User: The target is a cupin domain-containing protein from Bacilli.

Target sequence: MDAKEYIERLNLALHPEGGYFKEVYQAKDEYELAEGKRKYFTSIYFLLTPETKSHLHRLNHDEVWYYHDGASLKIHCLYPDGHYQLVKLGKNLVNGEQLSFVVPAGVIFGSELAEGKFALVETVK

Starting minibinder: QERDEEAREEIEELIEDLRILTRAIMRPFNKNDPPSPEEIESVIELAAMIMPDFIYKLEKIRRLQ

In silico complex, binder last:
């Protein structure tokens, strides 16, 4: 299945921050934080192509990335202390790729395709 | 108004991102040992990612005006 087919079959929309996405599920229950109410979790499909990327940003909560299909992708993580971490998400475990990765709250991060034609992931936060 | 407030928040975030970026670029040089080839490559990779994103963030702020 190629990128176009995934975009059509999953009904993905172009994301303002880059890439293609669709909200898969938003938990109905909420909990209270200092900054307001939050859903227990939100799950999103996210697809990158060579022409798109997830631009650098940060979140107030952890975000888990789960690899689904395609090529590998790079997640660039810039920690508040200045530590930089490059993570490869993909299926080639022998080469140090990971099937999942948690981007901690407060970390500046972004992603781009490492190679190939597309990568499909699911993010949960 | 609401757009001006959002633009202010984006600028403040950009400033903090730049402070963190400066720490990241300086980190391999702020220790007792010389930077390793891996550390230098990491800084180069980070810089390659940042430059287009910095332009993107500035364009986003302009659109809020």
């Amino acid at each position: 299945m190629d990128a176009k087919e995934y975009i059509e079959r999953l009904n993905l929309a172009l994301h303002p921050e880059g890439g293609y996405f669709k909200e898969v599920y938003q938990a109905k229950d909420e909990y209270e934080l200092a900054e307001g109410k939050r859903k227990y979790f939100t799950s999103i499909y996210f697809l990158l192509t060579p022409e798109t990327k997830s631009h650098l940003h940060r979140l107030n909560h952890d975000e888990v990335w789960y690899y689904h299909d395609g090529a590998s992708l790079k997640i660039h993580c810039l920690y508040p202390d200045g530590h930089y971490q490059l993570v490869k998400l993909g299926k080639n475990l022998v080469n140090g790729e990971q099937l999942s990765f948690v981007v901690p709250a407060g970390v500046i991060f972004g992603s781009e395709l490492a190679e190939g034609k597309f990568a499909l992931v699911e993010t949960v936060k | 108004q609401e757009r001006d407030e959002e633009a202010r928040e984006e600028i403040e975030e950009l400033i903090e991102d730049l402070r963190i970026l400066t720490r990241a670029i300086m980190r391999p040089f702020n220790k007792n040992d010389p930077p390793s080839p891996e550390e230098i490559e990491s800084v180069i990779e980070l810089a390659a990612m940042i430059m287009p994103d910095f332009i993107y963030k500035l364009e986003k702020i302009r659109r809020l005006q």

Every structure and binding effect discussed here is a computational prediction, not a measurement.

The first step is A24S on the binder. Does it weaken binding?

Reply: Yes, it is predicted to. A24, on helix 1, rests against the target's G82, and with serine the binder has no reliable placement. A hydroxyl may be a poor match for this spot. The starting design remains the parent.

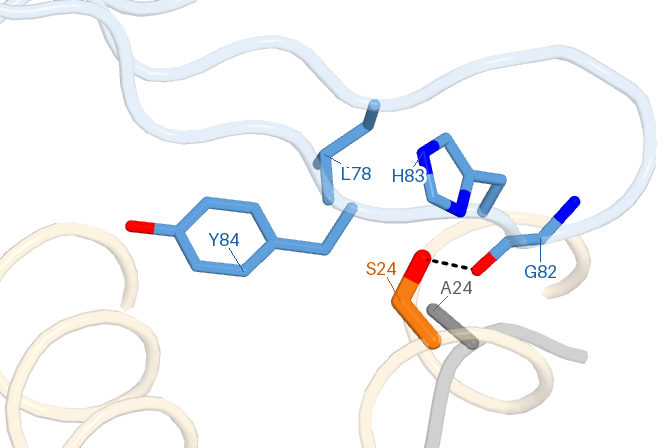
A24S near target L78, G82, H83 and Y84, with the old side chain gray, the new one orange and target residues blue. Dashes in these pictures mark polar contacts in a single prediction; only those that persist from model to model count as bonds in the text.

User: Is D17E with D53K better, worse or a tie?

Reply: Worse, by prediction. Binder D17 forms a salt bridge with target R58, while binder D53 pairs with target K53 and hydrogen-bonds to target H55 and the L56 backbone. The variant's pose is uncertain. Lysine facing lysine could be repulsive, but the two edits' effects cannot be separated.

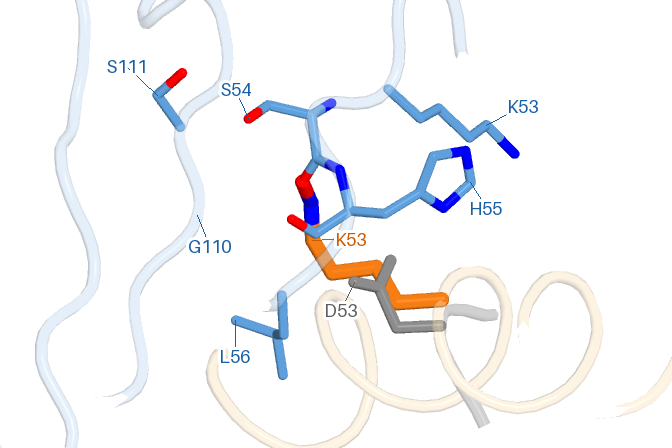
D53K near target K53, S54, H55 and L56.

User: With D17S, is binding tightened or loosened?

Reply: Seemingly neither, as modelled. Serine cannot keep the salt bridge to target R58, which suggests that this pairing is dispensable here, though the new pose is too uncertain to interpret. The parent stays.

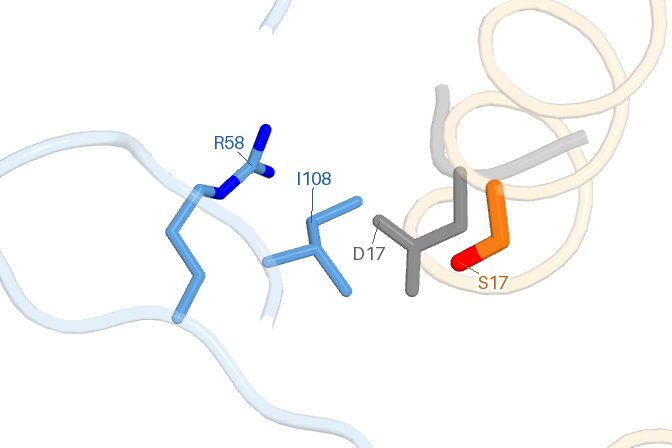
D17S near target R58 and I108.

User: Does E45R undermine what the parent does well?

Reply: No, it builds on it, with better predicted binding. E45, on helix 2, pairs with target K74 and touches H76, but also lies near the target's negative E112. Arginine finds no lasting partner, so the benefit may come from removing that repulsion. Elsewhere, binder E13 gains a salt bridge to target R58, binder E16 leans on that same arginine, and binder A24 reaches target L78. E45R is carried forward.

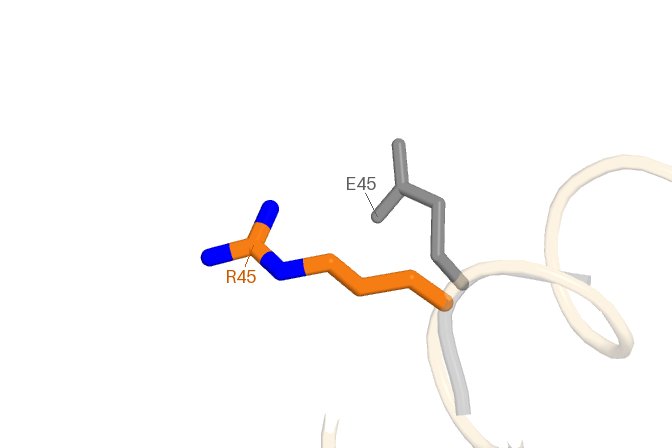
E45R, with the old binder laid onto the new pose and no target residue close enough to draw.

User: Is E16D with R27T an improvement?

Reply: No, a large predicted regression. Binder E16 lies against target R58, and binder R27 hydrogen-bonds to the target's D81 backbone while covering G82 and H83. The variant cannot be placed reliably. Both replacements are shorter, and either might fall short of its partners.

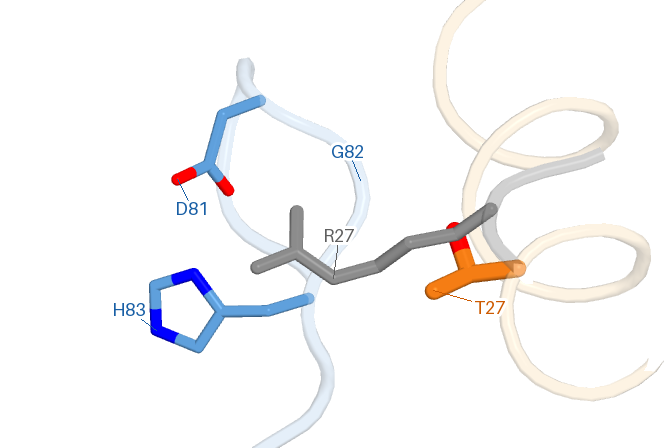
R27T near target D81, G82 and H83.

User: Do E13Q and R27Q together weaken binding?

Reply: Yes, in the prediction they do. Q13 still hydrogen-bonds to target R58 but loses the salt bridge. Q27 keeps target G82 and lets go of D81 and H83. New packing by binder L21 and M49 apparently fails to compensate, and either edit could be responsible.

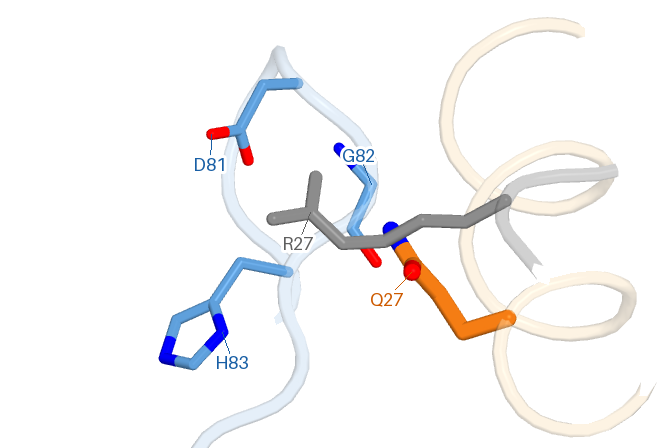
R27Q near target D81, G82 and H83.

User: How would you tag A24V: better, worse or tie?

Reply: Better, as computed. Valine keeps alanine's contacts with target L78 and G82, and its extra nonpolar bulk probably fills the space more snugly. Binder L21 now meets target I108, while binder R23 stops resting on target D81. A24V joins the parent.

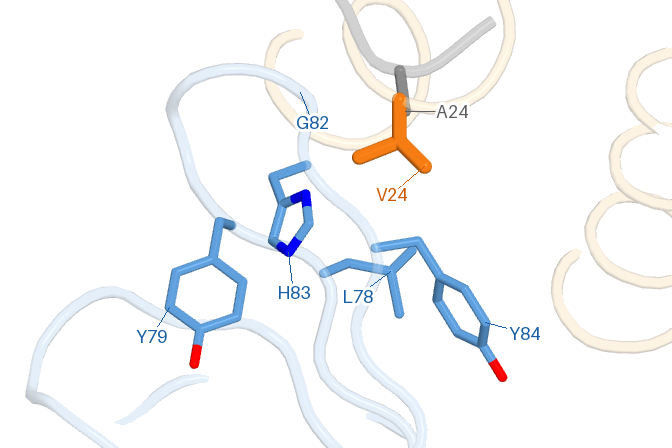
A24V near target L78, Y79, G82, H83 and Y84.

User: Does Y56N tighten or loosen binding?

Reply: Neither, by the look of the prediction. In this parent, binder Y56 only grazes target E17, and asparagine has no stable contact, so there seems little to lose locally. Binder L21's packing and binder D53's hydrogen bond to target H55 also lapse, at no evident cost. The edit is not kept.

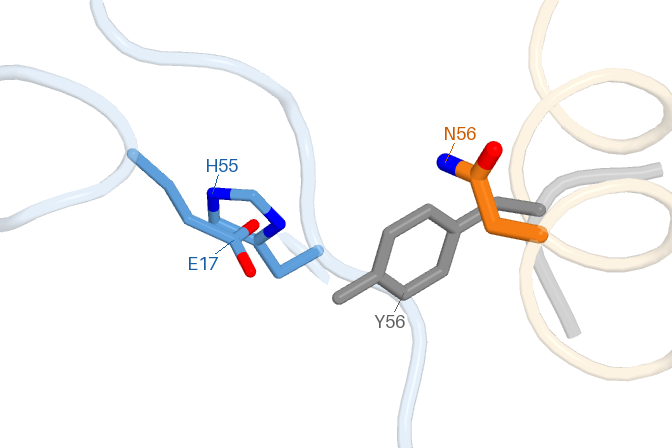
Y56N near target E17 and H55.

User: Does A7N with S42D undermine the parent?

Reply: No, it builds on it, with a large predicted gain. Neither position steadily touches the target before or after. Binder K57 picks up a hydrogen bond to the target's L56 backbone, but the contacts do not explain a gain this large or show which edit matters. Both enter the parent.

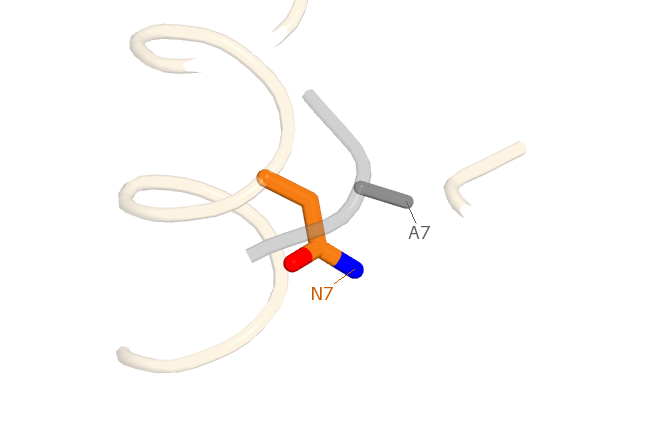
A7N, with no target residue close enough to draw.

User: Does E5R with M49I improve binding?

Reply: No, predicted binding is neither better nor worse. Position 5 has no lasting contact either way, and isoleucine takes over methionine's packing against target H76, one nonpolar side chain apparently serving for another. The parent is unchanged.

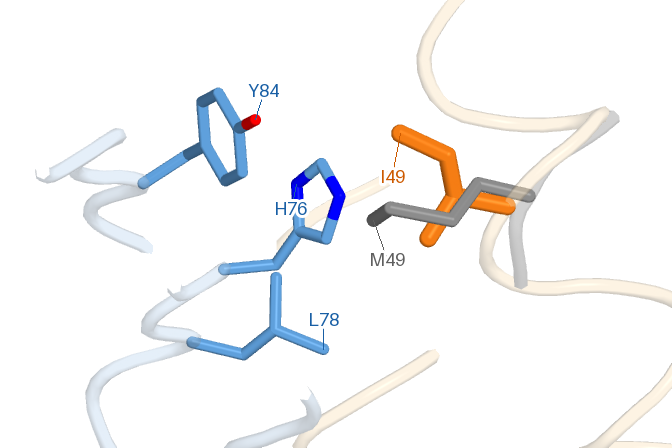
M49I near target H76, L78 and Y84.

User: Does L46W weaken binding?

Reply: Yes, the predicted loss is large. L46, on helix 2, sits against target Y84. Tryptophan instead reaches target S54, H76 and G110, hydrogen-bonding to H76, and the binder shifts. Other contacts form, but binder L21, M49 and I50 lose their hold on target I108, H76 and L78, respectively. The bulky ring probably disrupts the wider fit.

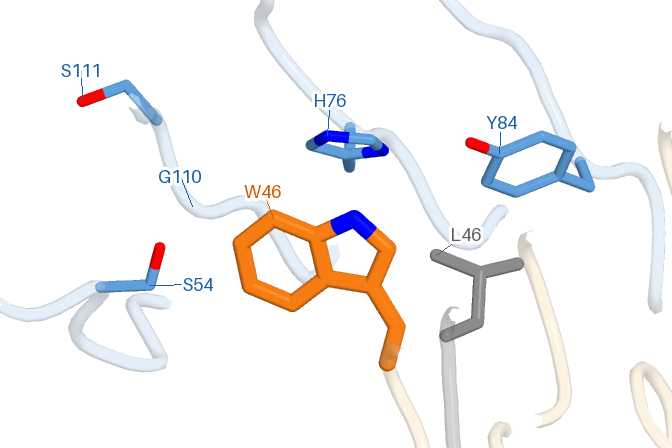
L46W near target S54, H76, Y84 and G110, with the old binder laid onto the new pose.

User: Better, worse or tie for E13I with Y56D?

Reply: Far worse, by prediction. I13 retains a backbone hydrogen bond to target R58 but cannot form the salt bridge, while position 56 stays without a steady partner. Losing that charge pair is a plausible cause, consistent with the step containing E13Q, though neither step isolates it.

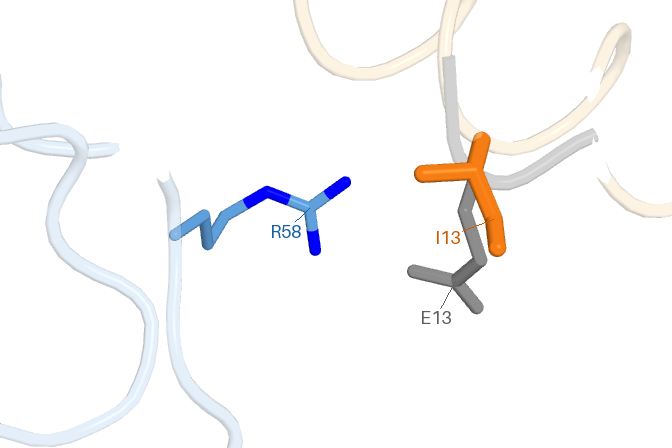
E13I near target R58.

User: With L21R, is binding tightened or loosened?

Reply: Loosened, as modelled. Arginine still touches target I108 and adds a hydrogen bond to the target's L56 backbone. However, binder D53 loses its own bond to that backbone and its packing against target H55, and binder D17 loses its salt bridge to target R58. The long, charged side chain seems to displace existing interactions.

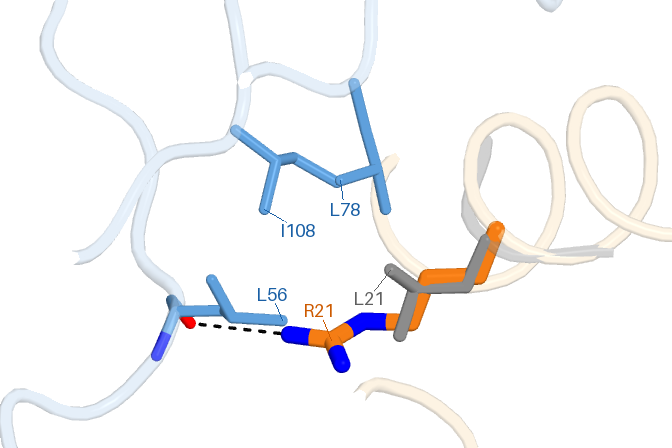
L21R near target L56, L78 and I108.

User: Does V24D undermine the parent's binding?

Reply: Yes, severely, according to the prediction. Valine nestles against target L78 and G82, whereas the aspartate variant has no dependable pose. Burying a charge beside leucine is probably costly, which fits the result for serine here.

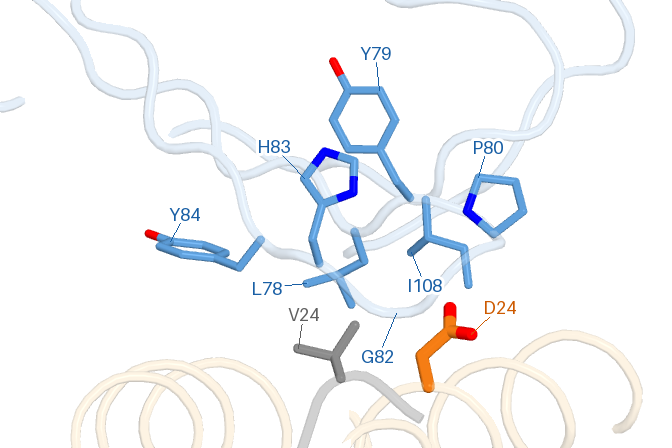
V24D near target L78, P80, G82 and Y84.

User: Is D53N an improvement?

Reply: No, computed binding is about level. Asparagine gives up target H55 but preserves the packing and backbone hydrogen bond with target L56. A negative charge therefore seems unnecessary here. The parent keeps D53.

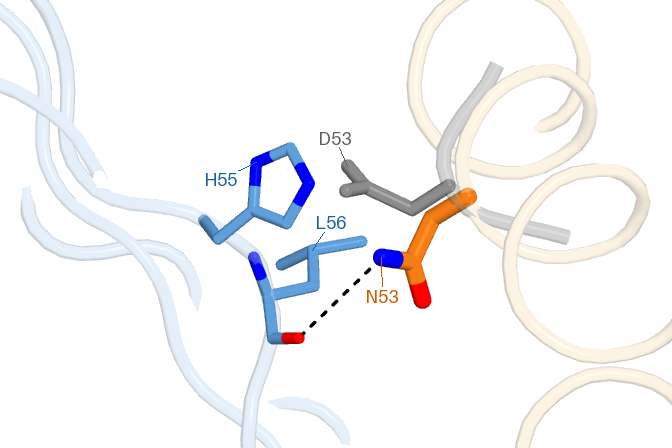
D53N near target H55 and L56.

User: Do I20T and V24I weaken binding?

Reply: Yes, they are predicted to weaken it greatly. T20 still touches target P80 and I108, while I24 keeps target L78 and G82 and adds H83 and Y84. Threonine may be too polar for its patch, or isoleucine too large for its space. The contacts do not settle which.

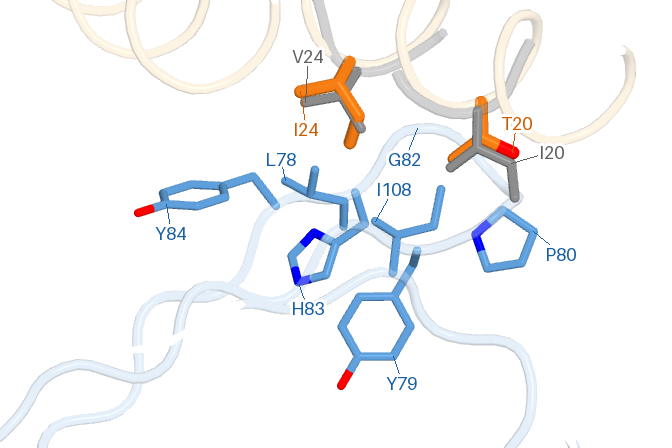
V24I and I20T near target L78, P80, G82, H83, Y84 and I108.

User: Which tag fits R27Y: better, worse or tie?

Reply: Worse, by a wide predicted margin. Arginine lies along target G82 and H83, but tyrosine merely brushes G82. A long, flexible, positive side chain may suit this edge near target D81, in line with the paired steps containing R27T and R27Q.

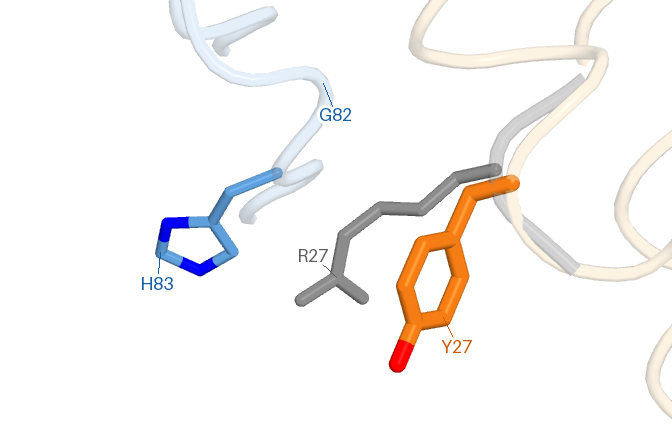
R27Y near target G82 and H83.

User: Do D17A and F29A tighten or loosen binding?

Reply: They loosen it sharply, in the prediction. Binder D17 engages target R58 and I108, binder F29 has no steady target contact, and the variant's placement is unresolved. Since D17S ties in an earlier parent, the lost salt bridge may not be the whole explanation. F29 might support the binder's own fold.

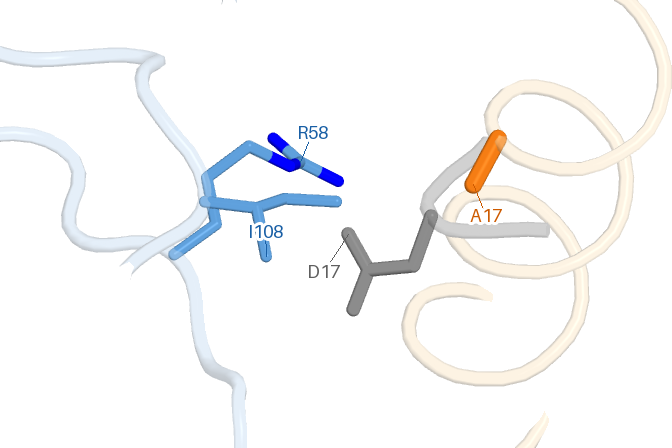
D17A near target R58 and I108, with the variant laid onto the earlier design's pose.

User: Does D33I undermine what the parent does well?

Reply: No, it is predicted to keep pace. This binder loop position makes no lasting target contact with either side chain, which probably explains the tolerance. The edit is not carried forward.

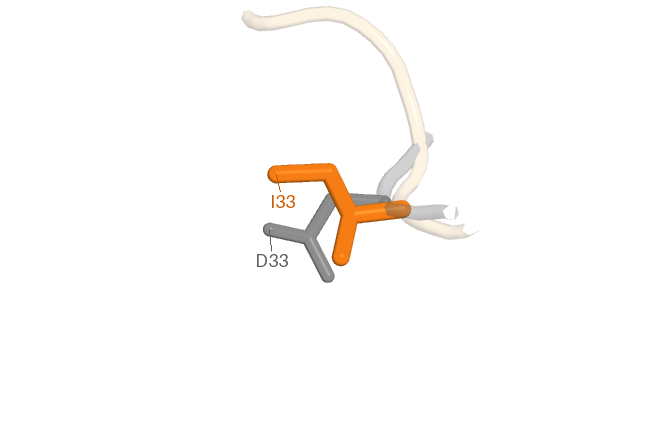
D33I, with no target residue close enough to draw.

User: Which design is best overall?

Reply: The one carrying A7N, A24V, S42D and E45R. It is predicted to bind far better than the start, with a confidently modelled interface.

Final sequence: QERDEENREEIEELIEDLRILTRVIMRPFNKNDPPSPEEIEDVIRLAAMIMPDFIYKLEKIRRLQ

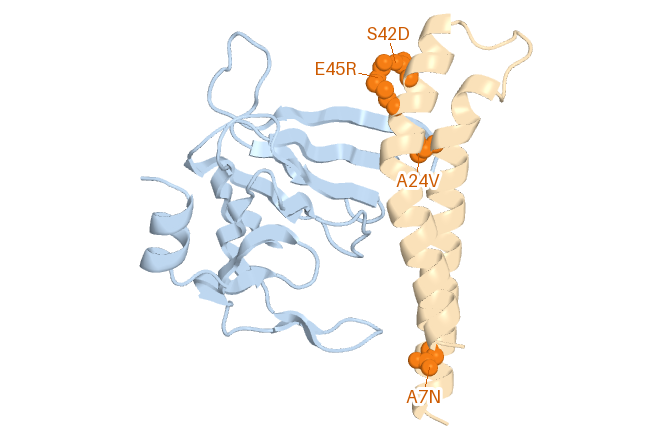
The final complex, with the target pale blue, the binder pale orange and side chains that differ from the start as orange spheres.

User: What does this target want from a binder?

Reply: The predictions favor a nonpolar core of moderately sized side chains. On helix 1, binder I20, L21 and V24 cover target L78, P80, G82 and I108. On helix 2, binder L46, M49 and I50 meet target Y84, H76 and L78. Valine is the best residue tried at 24, and isoleucine appears acceptable at 49.

Around that core, they favor keeping the binder's acidic E13 and D17 facing target R58, although no single edit proves either charge necessary. Binder R23 holds the target's P80 backbone, and arginine is preferred at binder position 27, along target G82 and H83. Binder D53 and K57 hydrogen-bond to the target's L56 backbone, with asparagine serving about as well at 53. Arginine beats glutamate at 45, and A7N with S42D helps as a pair, for unclear reasons.

On the binder, the predictions disfavor polar or charged residues at 24, arginine at 21, tyrosine at 27 and tryptophan at 46. A new hydrogen bond appears to be a poor trade when it unsettles the surrounding fit.